# Side-chain swaps in a minibinder against an AraC effector-binding domain protein

The starting design was a 66-residue helical minibinder, modelled against an AraC effector-binding domain-containing protein from Actinomycetes.

Target sequence, possibly a single domain of the protein: MSYQVSIEQVQACRTAVVAATTSWAQFPALWGTLLGEVWASVRAAGAASGCRTVMLYHDDVPNVEVGVALREACPLTGRVVPSVLPAGLVATTVHRGPYAALAAAHQAVLDHCSAGGLRPAGPRWEIYGDHRDDPADLETEIYWLLSAPEDRGAVSAAAAMSNRSVT

Starting binder sequence: MSNKERFEEFYKKYSGKFIVPPFIKEDKREEVLLKKWKKQGGNPEKVIKILEEEDKNLIDYFSGRR

The binder's second helix set I19, P22 and F23 against a largely nonpolar target surface that included W31, L35, Y99 and Y128. Its third helix made mostly polar contacts, with salt bridges to target R43 and D133. Its fourth helix ran past target Y99 and A100, placing binder Y61 beside target H106 and E126, and binder F62 against target F27, P28 and W31.

All structures and outcomes here are computed predictions, untested by experiment. Each trial made one or two swaps in the parent, meaning the best design up to that point.

## Trial 1: D27R and R65Q

Swapping D27R in the third helix and R65Q in the tail weakened predicted binding. In the parent, D27 hydrogen-bonded to target S49, while R65 lay against target W24, close to the like charge of target R124. Glutamine should ease that repulsion, but arginine at 27 reversed a charge at the interface. The variant could not be placed reliably on the target, and neither swap could be blamed alone. Both were dropped.

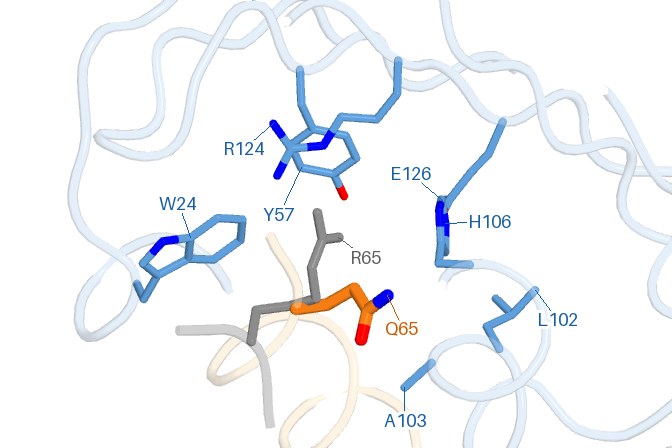
R65Q near target W24, Y57 and R124, with the old side chain in gray, the new one in orange and target residues in blue. The close-ups each come from a single predicted structure, whose polar contacts are dashed; the discussion ignores those that don't recur across predictions.

## Trial 2: R29E and D60Y

The pair R29E and D60Y came out behind in the prediction. Binder R29, in the third helix, sat near target R43, so glutamate might have turned repulsion into attraction. Binder D60, in the fourth helix, had no consistent partner on the target. The variant's binding geometry was uncertain, leaving the loss unexplained, and the parent stayed.

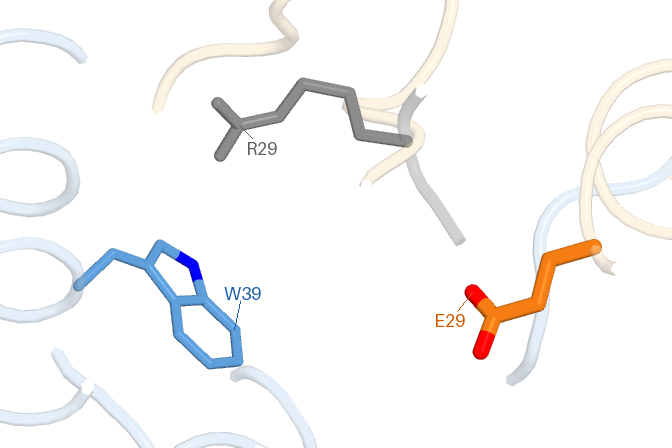
R29E near target W39, with the variant overlaid on the parent's pose.

## Trial 3: L58N and F62W

Predicted affinity with L58N and F62W, both in the fourth helix, was lower than the parent's. Binder L58 had rested on target Y99, and binder F62 on target F27, P28, W31 and M55. Asparagine may have been too polar for this surface, or tryptophan too bulky, but no dependable pose emerged to distinguish these ideas. Neither swap was kept.

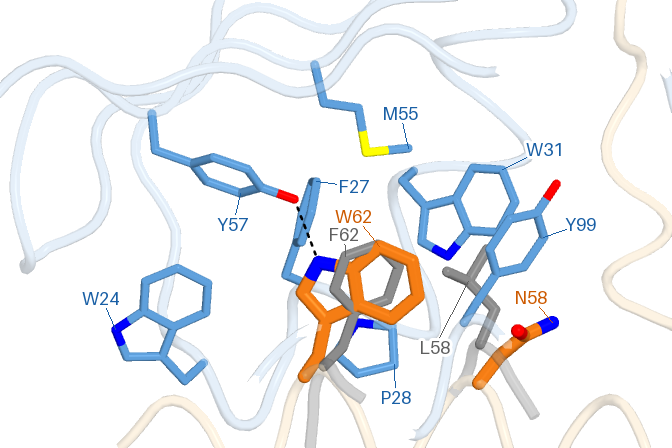
L58N and F62W among target F27, P28, W31, M55 and Y99.

## Trial 4: E26W

E26W, in the third helix, was predicted to impair binding. The parent's glutamate lay against target W39, R43 and A48 and formed a salt bridge with that arginine. Tryptophan is much larger and cannot supply the negative charge. Either difference could account for the loss, though its own contacts were unresolved. The binder kept E26.

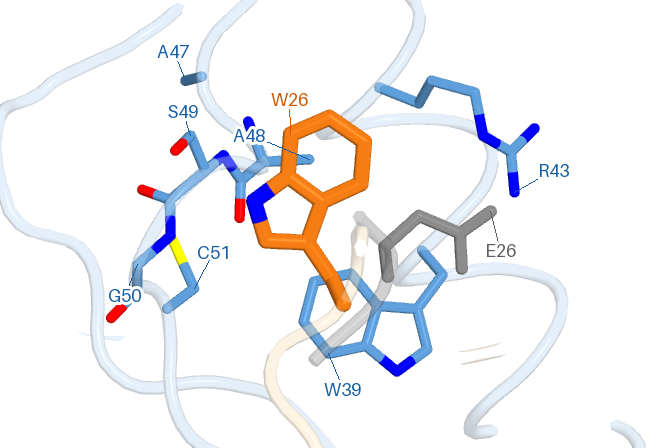
E26W overlaid on the parent's pose, beside target W39, R43 and A48.

## Trial 5: Y61F

With Y61F in the fourth helix, predicted binding was weaker. The tyrosine had touched target L102 and E126 and hydrogen-bonded to target H106 and E126. Phenylalanine keeps the ring but lacks the hydroxyl for such bonds. The variant had no trustworthy pose, however, so the cause of the loss stayed open. The swap was discarded.

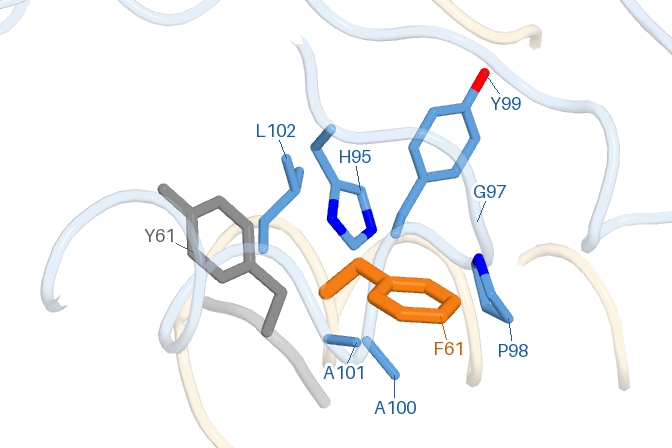
Y61F overlaid on the parent's pose, with target Y99, A100 and L102.

## Trial 6: Y61W and R66Q

Combining Y61W with R66Q lowered predicted affinity. Tryptophan put a larger ring with different hydrogen-bonding geometry where tyrosine had met target H106 and E126. R66, the binder's last residue, had only grazed target W24. That made position 61 the likelier cause, but the swaps were not separated and their new contacts were uncertain. The parent was retained.

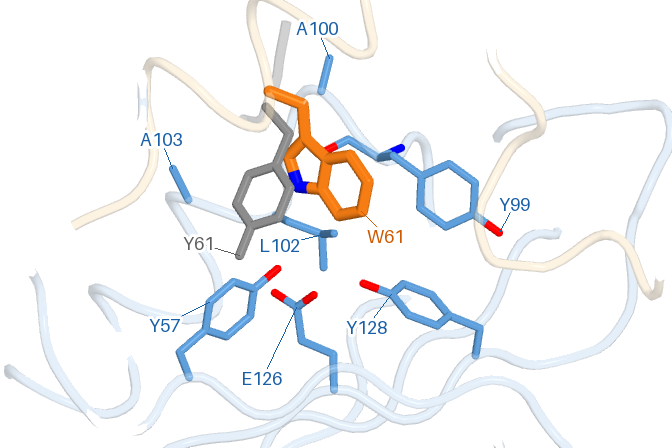
Y61W near target Y57, L102, E126 and Y128.

## Trial 7: K39Y and Y61M

Together, K39Y and Y61M were predicted to impair binding. The first removed the charge with which binder K39, in the third helix, paired with target D133. The second replaced the hydrogen-bonding ring at 61 with a flexible, nonpolar chain. The variant found no clear placement on the target and was set aside.

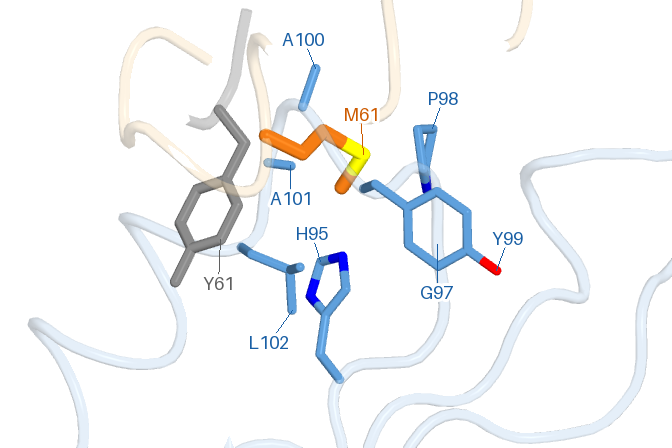
Y61M overlaid on the parent's pose, near target P98, Y99, A100 and L102.

## Trial 8: Y61M

On its own, Y61M left predicted binding about the same. This suggested that K39Y, perhaps through its lost salt bridge, drove the decline in the previous trial. It also showed that missing hydrogen bonds to target H106 and E126 could not fully explain Y61F, since methionine cannot reproduce them either. Flexibility may have helped methionine fit, but its pose was also unreliable. The binder kept Y61.

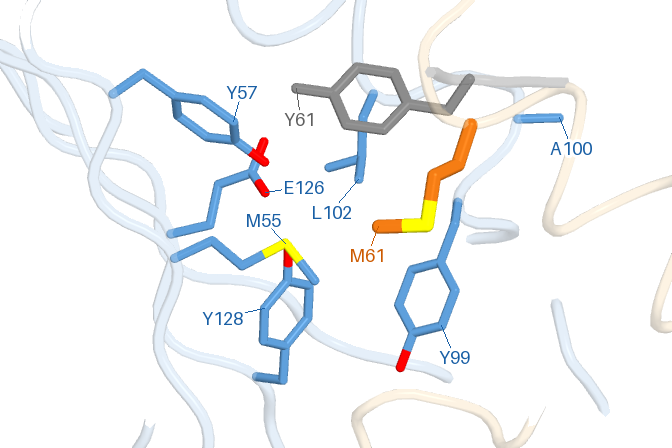
Y61M among target M55, Y57, L102, E126 and Y128.

## Trial 9: E54A

E54A, in the fourth helix, fell behind the parent in the prediction. The glutamate had hydrogen-bonded to target H131, which alanine's methyl group cannot do. Losing that bond was a plausible cause, although the variant's fit could not be established. E54 stayed.

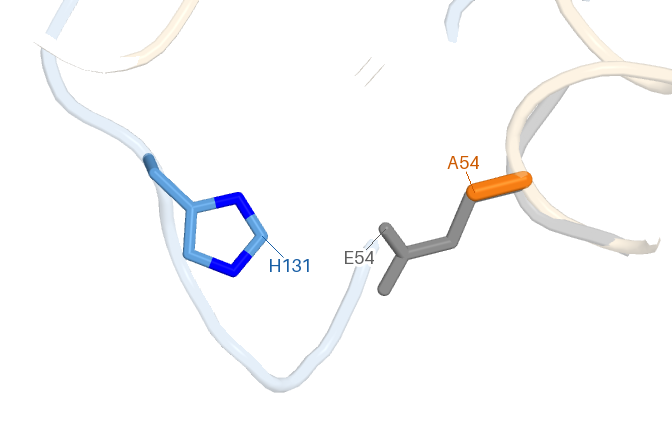
E54A beside target H131.

## Trial 10: K25R and I59V

With K25R and I59V, predicted affinity hardly moved. Binder K25, in the loop after the second helix, had formed a salt bridge with target D130, whereas arginine only brushed target G50, C51 and D130. In the fourth helix, I59 had skimmed target P28, and valine lightly touched target P28 and W31. Unless the swaps offset each other, that salt bridge apparently contributed little. Neither was adopted.

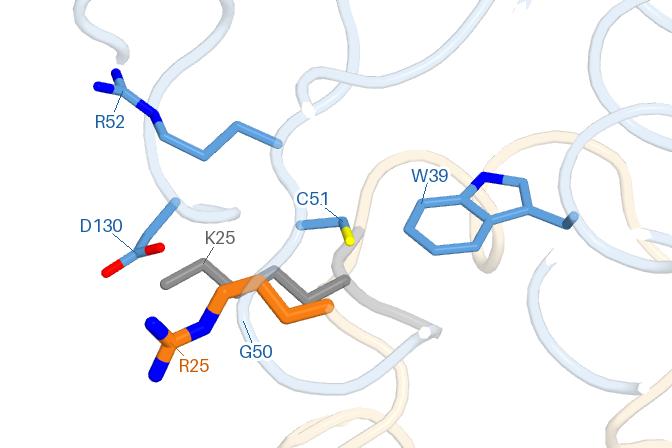
K25R near target G50, C51 and D130.

## Trial 11: K35R

K35R, in the third helix, made no appreciable difference to predicted binding. Lysine and arginine each formed a salt bridge with target D133, so either positive side chain seemed to serve. The parent was unchanged.

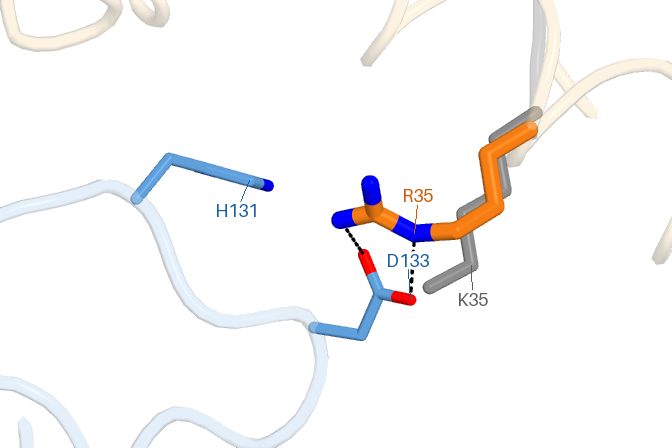
K35R with target H131 and D133.

## Trial 12: N57S

N57S, in the fourth helix, was predicted to improve binding. Asparagine had pressed against target Y99 and A100 and hydrogen-bonded to their backbone. Serine preserved those bonds, and its own backbone formed another with that of target A100. The shorter side chain probably let the main chains approach more closely. Elsewhere, binder R29 was no longer near target R43, and binder F62 lost touch with target M55. This variant became the parent.

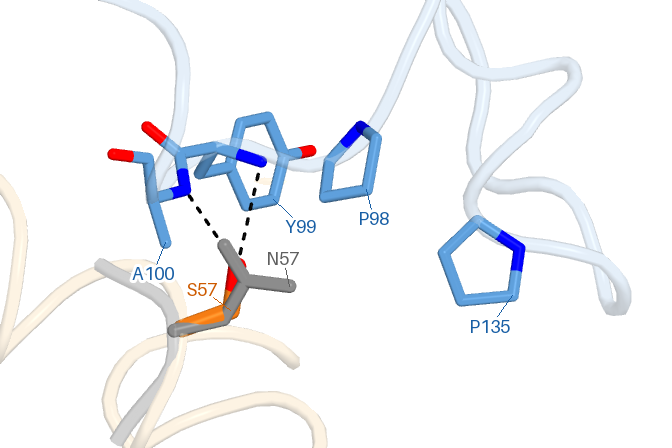
N57S beside target P98, Y99 and A100.

## Trial 13: P22L and F23I

With P22L and F23I in the second helix, predicted binding was far stronger. Proline had rested on target L35, while leucine spread across target G32, L35, G36 and W39. Glycines leave open space on a helix surface, which a longer nonpolar side chain can fill. Isoleucine kept phenylalanine's contacts with target W31, T53, Y99 and Y128.

The backbone hydrogen bond from binder position 22 to target W39 persisted, while the one to target T53 passed from position 22 to 23. Binder D27 gained a bond to the backbone of target G50 and binder Y61 met target A100, although binder R29 again approached target R43. Leucine's broader packing was an appealing explanation, but the credit belonged to the pair. Both swaps joined N57S in the new parent.

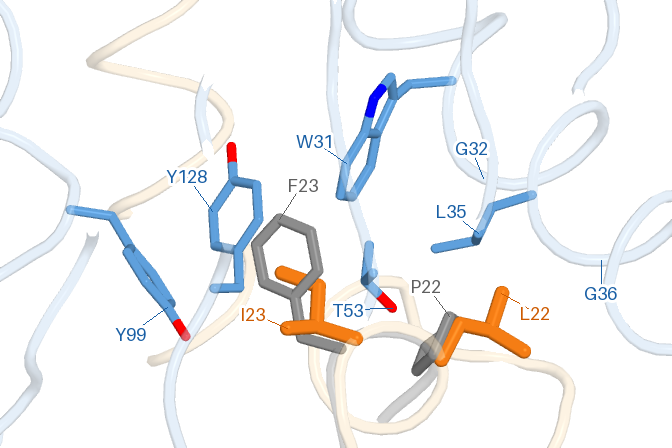
P22L and F23I against target W31, G32, L35, G36, T53, Y99 and Y128.

## Trial 14: K36R

K36R, in the third helix, gave lower predicted affinity. Arginine hydrogen-bonded to target H131 just as lysine had, so the local contacts did not explain the result. Binder D27 lost its bond to the backbone of target G50, possibly reflecting a small shift of the helix. K36 was kept.

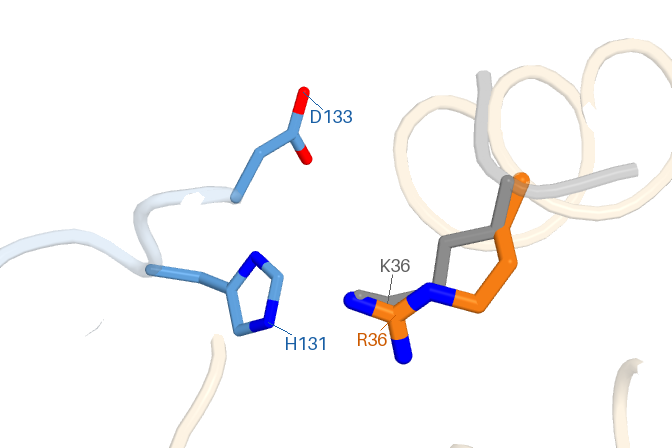
K36R near target H131 and D133.

## Trial 15: I23Q

The I23Q variant came out far behind in the prediction. Glutamine still touched target W31, T53 and Y128 and kept the backbone bond to target T53, but it hydrogen-bonded to target Y99 instead of packing against it. Binder Y61 also lost contact with target A100. New contacts from binder K25 to target R52 and from binder D27 to target S49 did not compensate.

Burying a polar amide among aromatic rings probably cost more in lost hydration than the hydrogen bond repaid, a penalty that neither isoleucine nor phenylalanine would face. I23 remained.

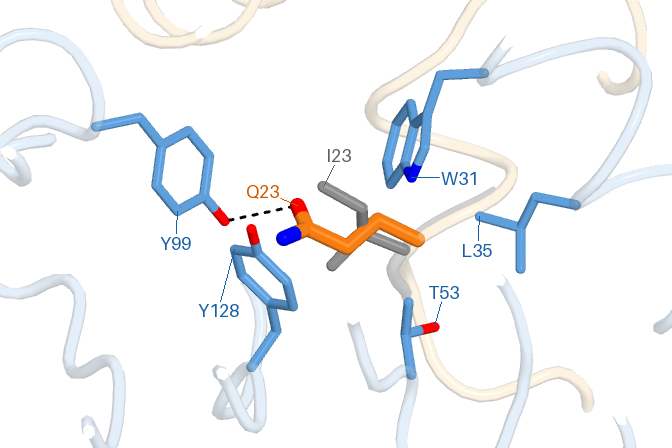
I23Q among target W31, T53, Y99 and Y128.

## Trial 16: I19L

With I19L in the second helix, predicted affinity was higher. Both side chains lay against target W31, and the only added contact was between binder K25 and target G50. Leucine branches farther from the backbone and generally suits helices better, so it may have steadied the helix or fitted the ring more closely. The contacts alone did not settle the reason. The swap was carried forward.

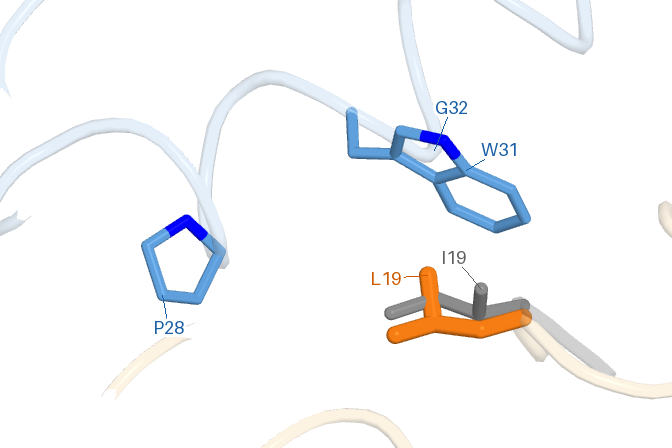
I19L beside target P28, W31 and G32.

## The final design

The best design carried I19L, P22L, F23I and N57S. Its predicted binding was far stronger than that of the starting design, and its interface was modelled with confidence.

Final binder sequence: MSNKERFEEFYKKYSGKFLVPLIIKEDKREEVLLKKWKKQGGNPEKVIKILEEEDKSLIDYFSGRR

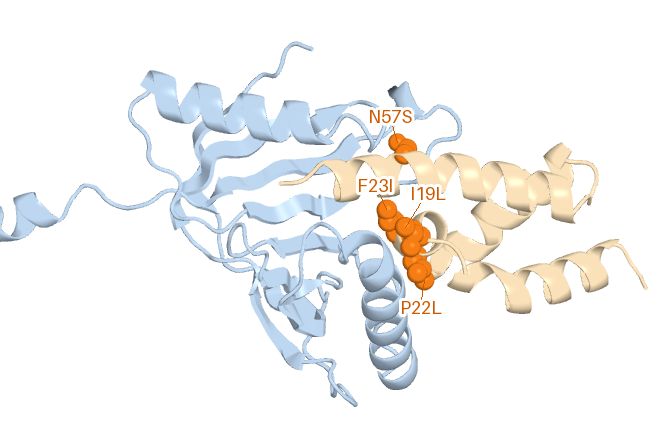
The whole final complex, with the target in pale blue, the binder in pale orange and side chains that differ from the start as orange spheres.

## What this target wants from a binder

The predictions favored branched, nonpolar side chains on the binder's second helix: leucine at 19 against target W31, leucine at 22 over target G32 and L35, and isoleucine at 23 among target W31, Y99 and Y128. Backbone hydrogen bonds to target W39 and T53 accompanied this packing.

On the fourth helix, they favored a small serine at 57 against the backbone of target Y99 and A100. Binder L58 and F62 covered the nonpolar surface around target W31, while binder Y61 reached target H106 and E126. Methionine at 61 was about level in predicted binding, though its pose was uncertain.

Among the binder's charged residues, the predictions supported glutamate at 26 opposite target R43, lysine at 36 beside target H131, and either lysine or arginine at 35 opposite target D133. Binder E54 and probably K39 were worth keeping in the starting design, although neither featured in the final interface.

The clearest thing to avoid, by these predictions, was polar glutamine at binder position 23. They also disfavored tryptophan at 26, arginine at 36, alanine at 54 and phenylalanine at 61.